The target is the nitrate reductase molybdenum cofactor assembly chaperone from a Planctomycetota bacterium.

Target sequence: MLRGGAEMRPGPEVHDALACLLTYPGEAGGVERYTAAVAVVGRACPESAEELRGFLEGIATLDGGRLEELYTRTFDNVADRSLEVGWQLFGENYARGVLMVRFRALMREHGITEQTELPDHLTHVLAVLGRVPDKLASALAAGQVHQAVEKIHENLATIESPWVGVLGATLRVLELHSPLADAAQEAVR

Starting minibinder, 66 residues: KINLSGENYTQEERKALILEAAPYAPPEAREAFIKLVLSMAPYLSSEQFKAFLIFMFGLTDEDVIL

Folding the sequences together gives this model.
């Protein structure tokens, strides 16, 4: 990540940290990995820090097994909270399949290894946003990913999930891809 | 070829470009993609709109004038 304040577009590090926060925690070390990822996102996107503190507070008393159960209950069993961007945009529709093919192609082009999740899972989409050229990252963030994340965020808020803070932070980082990245061009005027 | 050489597009021009690009989407996905891009067009800068249009409709260098 380059210094330069809020004018720099977010790179791989902050996106990979958000992806970590949206990844199944496993039997051990999940709270520690989440805590480290929160620090990365908070440094890159200070506007997200309070929401992410809320996330960590919400999981602070959970042991590994309870954290695993909470993750699964939150994301794996409810379509409205599912972390697949194409599902949130299109549901069960051929269009989702086309979108997945396009994300898989971007992942291959940018050296992103496809994990066990589908290509439109937010963990893959965030990795893509951190690595594709700025104009495409901005277009994807604004044109489809922000809308999908907003839907998930709203549904998490209705159950008061700790992950509401993670999805809020994701929205903050997506907004960093906005046209305000051209402020350097306007300053040159 | 679809002319994307402009720097600024009115909402009417964006709608026309979406309709011009629509045949490049698979028939089964076309309506859903048109709907998504139309819904987002008012909120995108012209540069974001061009990149999103190219991505959503799978346009190649041979399909566009930049």
């Amino acid at each position: 990540m380059l210094r330069g304040g809020a004018e720099m577009r977010p790179g791989p590090e902050v996106h990979d940290a958000l992806a970590c926060l949206l990844t199944y925690p496993g039997e051990a070390g999940g709270v520690e990995r989440y805590t480290a990822a929160v620090a990365v996102v908070g440094r890159a996107c200070p506007e997200s820090a309070e929401e992410l503190r809320g996330f960590l507070e919400g999981i602070a008393t959970l042991d590994g097994g309870r954290l695993e159960e909470l993750y699964t209950r939150t994301f794996d069993n409810v379509a409205d909270r599912s972390l697949e961007v194409g599902w949130q945009l299109f549901g069960e529709n051929y269009a989702r399949g086309v979108l997945m093919v396009r994300f898989r192609a971007l992942m291959r082009e940018h050296g992103i290894t496809e994990q066990t999740e589908l290509p439109d899972h937010l963990t893959h989409v965030l990795a893509v946003l951190g690595r594709v050229p700025d104009k495409l990252a901005s277009a994807l963030a604004a044109g489809q990913v922000h809308q999908a994340v907003e839907k998930i965020h709203e549904n998490l808020a209705t159950i008061e999930s700790p992950w509401v803070g993670v999805l809020g932070a994701t929205l903050r980082v997506l907004e960093l891809h906005s046209p305000l990245a051209d402020a350097a061009q306007e300053a040159v005027r | 070829k679809i002319n994307l050489s402009g720097e600024n597009y009115t909402q009417e021009e964006r709608k026309a470009l979406i309709l011009e690009a629509a045949p490049y989407a698979p028939p089964e996905a076309r309506e859903a993609f048109i709907k998504l891009v139309l819904s987002m067009a008012p909120y995108l800068s012209s540069e974001q709109f061009k990149a999103f249009l190219i991505f959503m409709f799978g346009l190649t260098d041979e399909d566009v004038i930049l």

Every structure and every effect on binding described here was computed, and none was measured in an experiment.

## Variant 1: A51E

A51E, in the binder's third helix, ranked better than the starting design. The small alanine had only grazed K135, L136 and A139 on a target helix. The longer glutamate rested against K135, and elsewhere the binder's M40 gained a contact with target Q147. No salt bridge was modelled for E51, but a negative side chain beside a positive lysine is a plausible reason for the gain. This variant became the incumbent, the design against which the next change was judged.

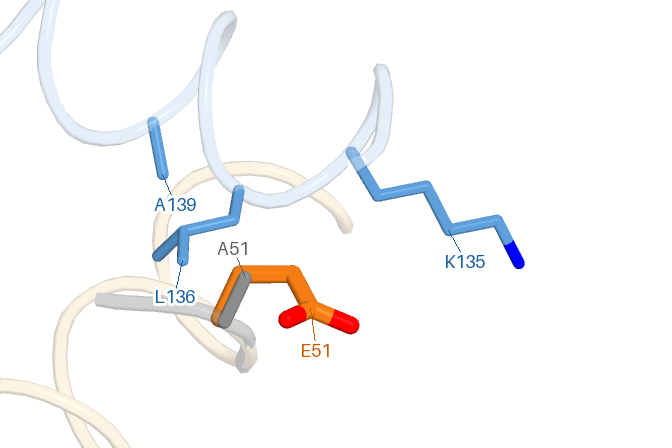
A51E beside target K135, L136 and A139, with the old side chain in gray, the new one in orange and target residues in blue. Dashes in these pictures mark polar contacts in a single prediction; a bond that most other predictions lack is treated as absent in the text.

## Variant 2: Q48E

Q48E, also in the third helix, was expected to reduce affinity. The glutamine had formed a hydrogen bond with target S138 and lain against A139. The glutamate touched target K135, S138 and A139, but the hydrogen bond was gone. A carboxylate is costly to withdraw from water, and in this setting it probably found too little polar bonding to repay that cost. The incumbent kept Q48.

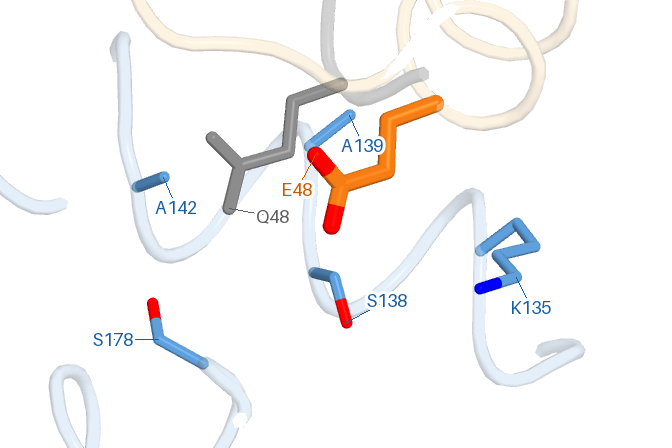
Q48E with target K135, S138, A139, A142 and S178.

## Variant 3: E51R

With E51R, the design ranked far worse than the incumbent. Whereas the glutamate had leaned on target K135, the arginine lay against A139 and A142, and the binder as a whole sat differently on the target. Reversing the charge may have turned attraction to the lysine into repulsion, although the altered placement makes it hard to trace the loss to any one contact. E51 stayed.

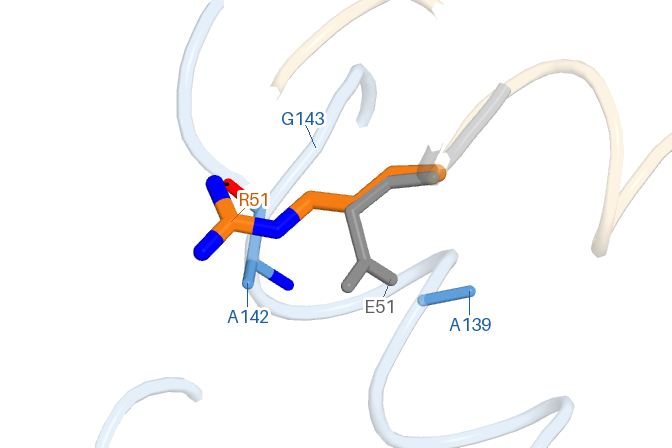
E51R near target A139, A142 and G143, with the old binder superimposed on the new placement.

## Variant 4: L36E

L36E, in the second helix, left the ranking about the same. The leucine had made contact with target L89 and F90, and the glutamate reached both as well, while the binder's M40 lost a contact with target Q144. The methylene groups of glutamate can stand in for some of a leucine's nonpolar surface. That a charge was tolerated suggests that this position lies at the edge of the hydrophobic patch. The change was not carried forward.

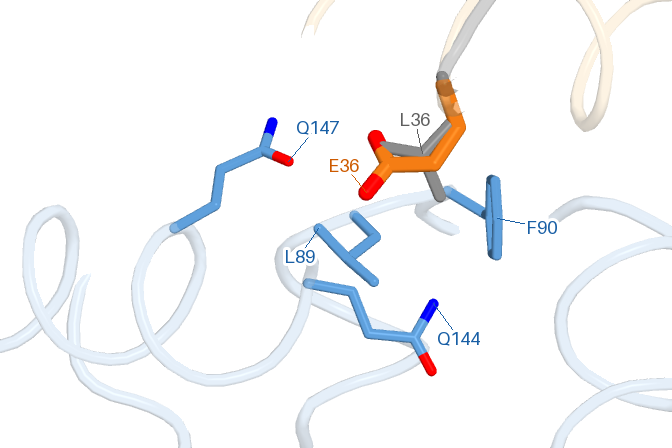
L36E with target L89, F90, Q144 and Q147.

## Variant 5: F33T

The F33T variant was expected to be a much weaker binder. From the second helix, the phenylalanine ring had nestled among target F90, A95 and V98, whereas the threonine made no consistent contact with the target. The binder's M40 also lost its contacts with target Q144 and Q147. A short, partly polar side chain probably could not fill the space left by the ring, and the effect seems to have spread along the helix. F33 was retained.

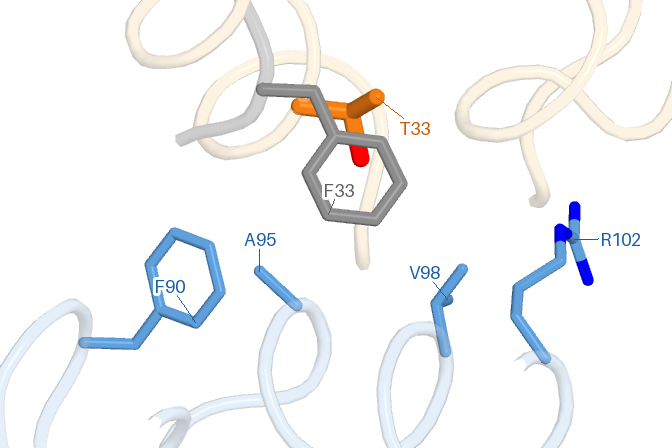
F33T with target F90, A95, V98 and R102.

## Variant 6: E51L

E51L was computed to be unfavorable. The contact that glutamate had made with target K135 gave way to one between leucine and A139, and the binder again adopted a different placement. Leucine carries no charge to repel a lysine, so this result suggests that the acid itself was useful and that nonpolar bulk could not replace it. The penalty was smaller than with arginine, and the incumbent stood.

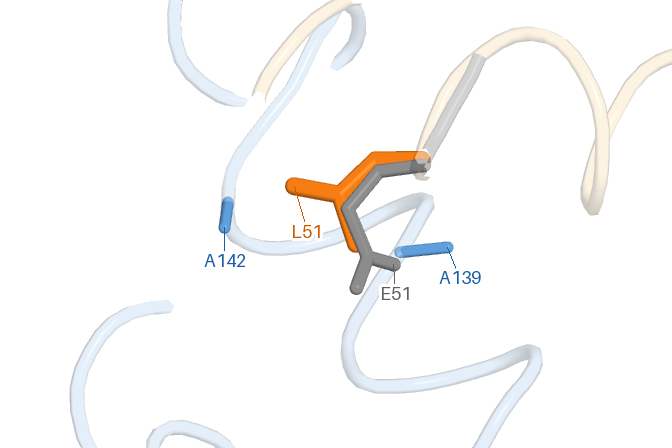
E51L near target A139 and A142, with the old binder overlaid on the new placement.

## Variant 7: F57K

F57K, in the third helix, ranked far worse and was discarded. The phenylalanine had made only glancing contact with target R102. With lysine there, the binder could not be placed on the target reliably, so no new contacts can be described. Repulsion from R102 is one possible cause, and disruption of the binder's own hydrophobic packing is another. The slight original contact does not explain so large a loss.

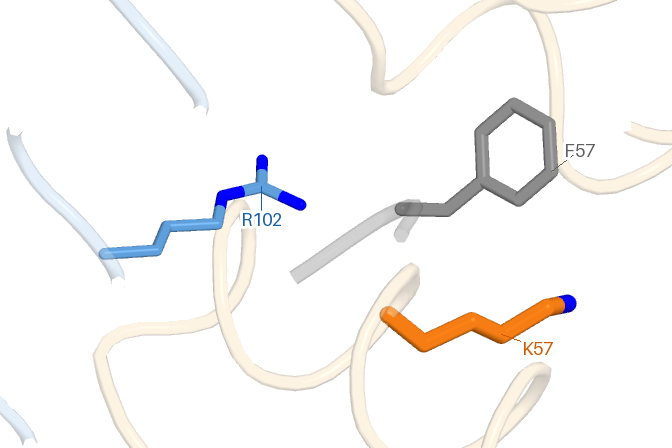
F57K near target R102, with the variant superimposed on the earlier design's placement.

## Variant 8: E28M+L44I+E47Y

Together, E28M+L44I+E47Y were expected to leave affinity essentially unchanged. In the second helix, methionine kept the contact that E28 had made with target Y94. In the loop that follows, isoleucine touched target A142 just as leucine had. In the third helix, tyrosine stayed against target K135 but could not retain the salt bridge formed by E47.

These positions may accept a range of side chains, or a gain at one may have hidden a loss at another. None of the changes was tested alone, and none was kept.

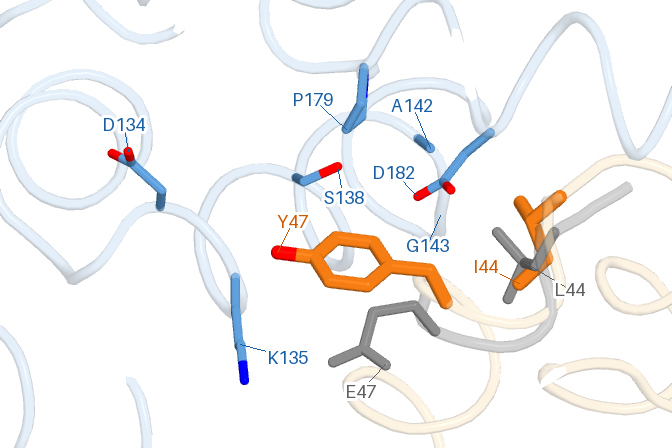
E47Y and L44I with target D134, K135, S138, A142, G143, P179 and D182.

## Variant 9: M40R+Q48E+F52Y

M40R+Q48E+F52Y was expected to enhance affinity, and this variant became the incumbent. In the second helix, M40 had touched target G143, Q144 and Q147; the arginine stayed against G143 and formed a hydrogen bond to the backbone of A142. In the third helix, E48 preserved the glutamine's hydrogen bond to target S138 and its contact with A139, and added a hydrogen bond to S178 in a target loop. F52 had simply rested on target Q144, whereas the tyrosine lay along A139, G143 and Q144 and hydrogen bonded to both Q144 and the G143 backbone.

Each new side chain added polar bonding, so the gain cannot be assigned to any one of them. Q48E alone had lost the bond to S138 and ranked worse. Its new neighbors may have positioned the carboxylate better, or their benefit may have outweighed a remaining cost.

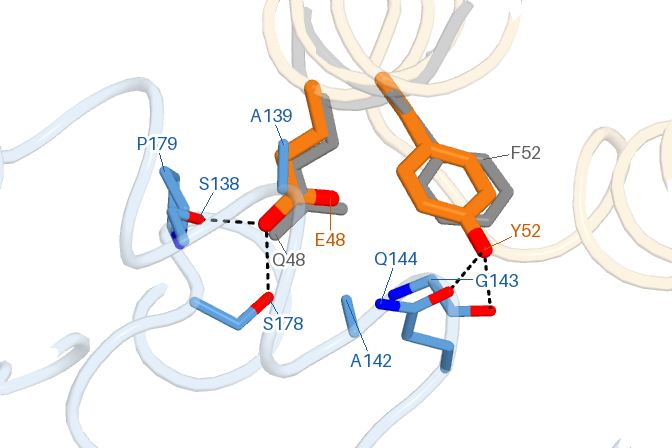
Q48E and F52Y with target S138, A139, A142, G143, Q144, S178 and P179.

## Variant 10: L36Q

L36Q was computed to be favorable and was carried into a new incumbent. The glutamine gave up the leucine's contact with target L89, kept the one with F90, and formed hydrogen bonds to Q147 and the backbone of G143. Nearby, the binder's R40 gained a hydrogen bond to that same backbone and its L44 came against G143, while its Y52 lost contact with target A139.

Glutamine seems suited to this boundary between nonpolar and polar surface, since its stem can lie against a ring while its amide forms hydrogen bonds. Unlike the glutamate tried earlier, it can donate a hydrogen bond to a backbone carbonyl. That may explain the different outcomes, though the two changes were made in different incumbents.

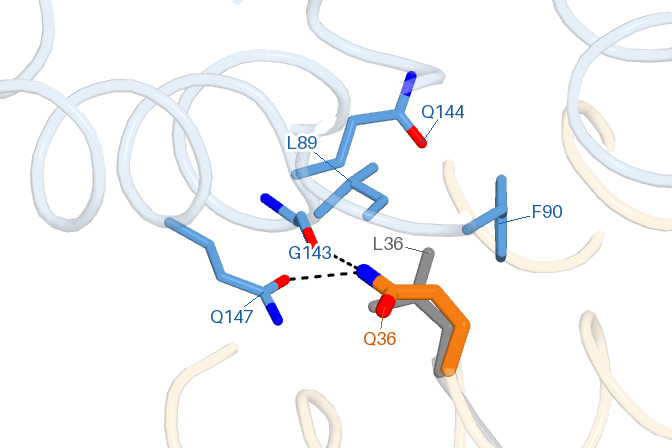
L36Q with target L89, F90, G143, Q144 and Q147.

## Variant 11: N8E

N8E, in a loop near the binder's N terminus, was expected neither to help nor to hurt. The asparagine had only brushed target E186, and the glutamate had no lasting contact with the target. Like charges might have been a problem, but a loop side chain can often turn toward water, and there was little interaction to lose. N8 remained.

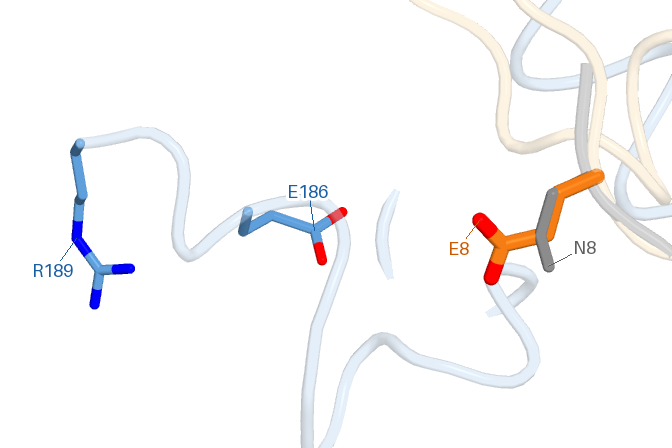
N8E with target E186 and R189.

## Variant 12: N8R

N8R put the opposite charge at the same position and ranked about level with the incumbent. In place of the asparagine's faint contact, the arginine lay against target E186 and formed a salt bridge with it. An exposed ion pair often yields little, because both partners give up water and freedom of movement to form it. That may be why the new contact brought no predicted benefit, and the change was not adopted.

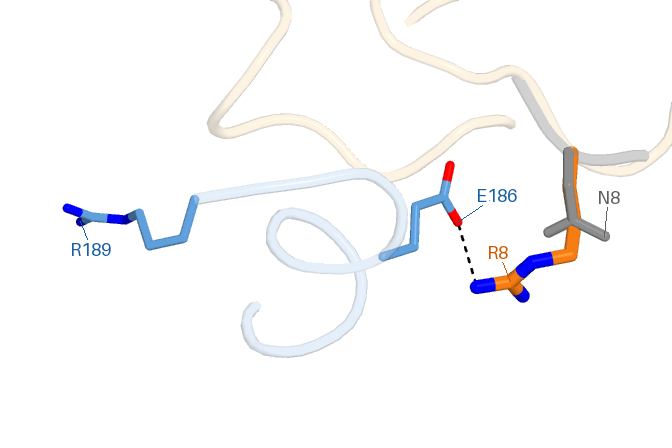
N8R with target E186 and R189.

## Variant 13: R14K

The conservative change R14K, in the first helix, was computed to be roughly neutral. The arginine had scarcely reached target E186, and the shorter lysine made no persistent target contact. Together with the results at binder position 8, this suggests that side chains approaching E186 from this part of the binder contributed little. The incumbent kept R14.

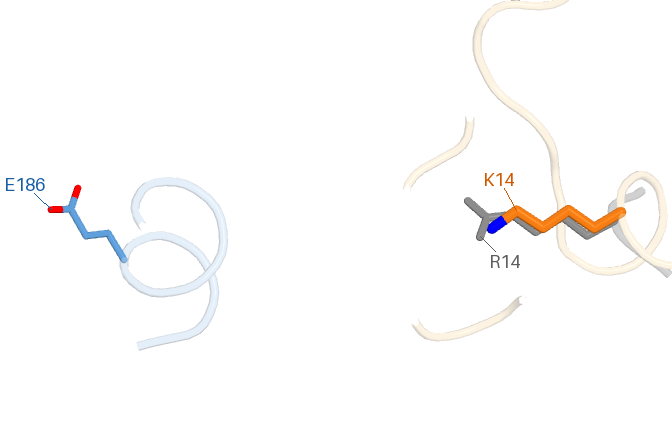
R14K with target E186.

## Variant 14: N8D+S46M+F55Y

N8D+S46M+F55Y was expected to hurt binding badly and was rejected. The aspartate lost the marginal contact of N8 with target E186. At the start of the third helix, S46 had made a backbone hydrogen bond with E186, whereas methionine had no stable target contact. Further along that helix, F55 had sat among target L99, R102, L106, L136 and L140. The tyrosine made a backbone hydrogen bond with R102 and still touched R102, L136 and L140, but lost L99 and L106. Elsewhere, binder P26 parted from target V98, and both the R40 hydrogen bond and the L44 contact to target G143 disappeared.

A hydroxyl group pushed into a leucine-rich pocket is a plausible cause, and the earlier tolerance at position 8 makes N8D a less likely one. However, F55Y was not isolated, and S46M may have contributed.

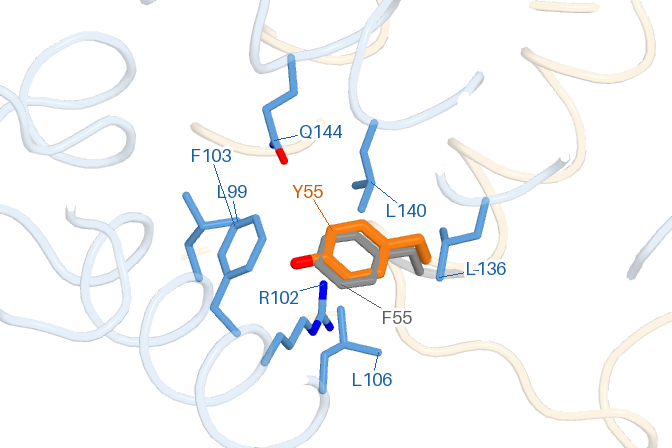
F55Y with target L99, R102, F103, L106, L136, L140 and Q144.

## Variant 15: F57M

F57M made no appreciable difference to the ranking and was not kept. Like the phenylalanine, the methionine only skimmed target R102. The binder's Y52 regained contact with target A139, while its L44 lost contact with G143. Since methionine was tolerated where lysine had ranked far worse, this position appears to need a nonpolar, or at least uncharged, side chain more than an aromatic ring.

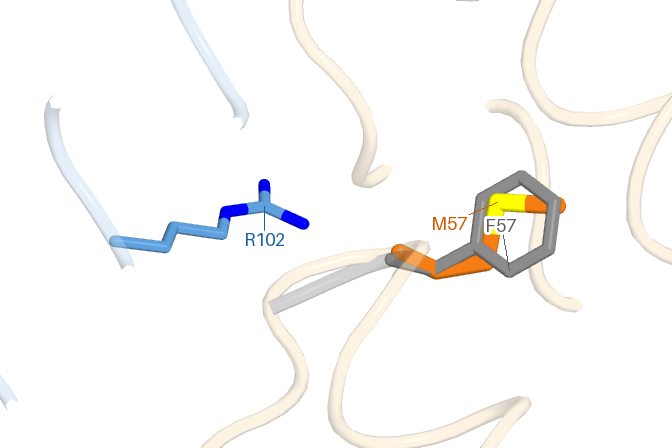
F57M with target R102.

## Variant 16: E51K

A large reduction in affinity was expected from E51K. The lysine remained against target K135, as the glutamate had, and also touched L136. Meanwhile the binder's F55 lost its own contact with L136, its L44 lost target G143, and its P26 gained target Y94. Placing two positive charges side by side probably cost a good deal, and the lysine may also have disturbed the seating of F55. Both basic residues tried here ranked far worse than glutamate, which supports an electrostatic explanation. E51 was retained.

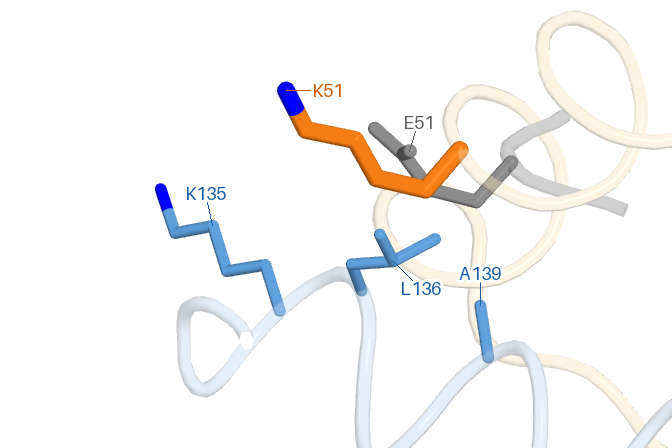
E51K with target K135, L136 and A139.

## What this target wants from a binder

The best design was variant 10, which carried L36Q+M40R+Q48E+A51E+F52Y relative to the start. It ranked far better than the starting design, and its interface was predicted with confidence.

Final sequence: KINLSGENYTQEERKALILEAAPYAPPEAREAFIKQVLSRAPYLSSEEFKEYLIFMFGLTDEDVIL

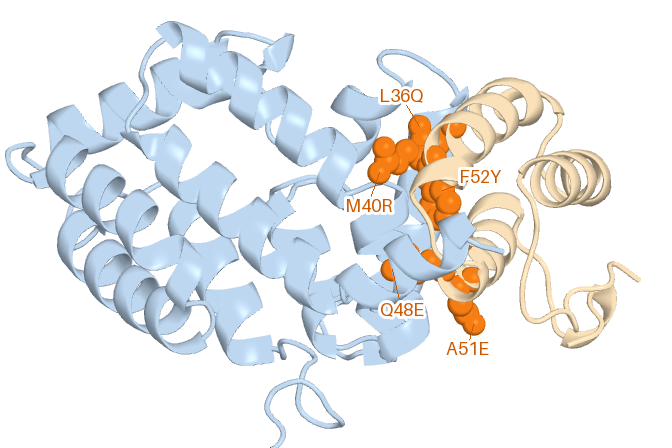
The whole final complex, with the target in pale blue, the binder in pale orange and the side chains that differ from the start as orange spheres.

The predictions favor a binder that engages the target mainly through its second and third helices, with a large nonpolar side chain on each. Binder F33 covers target F90, A95 and V98, and binder F55 occupies the pocket lined by L99, L106, L136 and L140. The evidence is direct for F33, while F55 was changed only in combination.

Around target A142, G143, Q144 and Q147, the predictions favor side chains that combine close contact with hydrogen bonding, particularly to the backbone. Glutamine at binder position 36 was favorable as a single change. Arginine at 40 and tyrosine at 52 were favorable as a group with glutamate at 48, which reaches target S138 and S178. Beside target K135, glutamate was the best residue tried at binder position 51.

The predictions argue against a positive charge or leucine at binder position 51, a small polar residue at 33, lysine at 57, and Q48E without its accompanying changes. They also suggest caution about adding a hydroxyl at 55 or replacing S46. Changes at the peripheral positions 8 and 14 offered no computed gain, even when one created a salt bridge.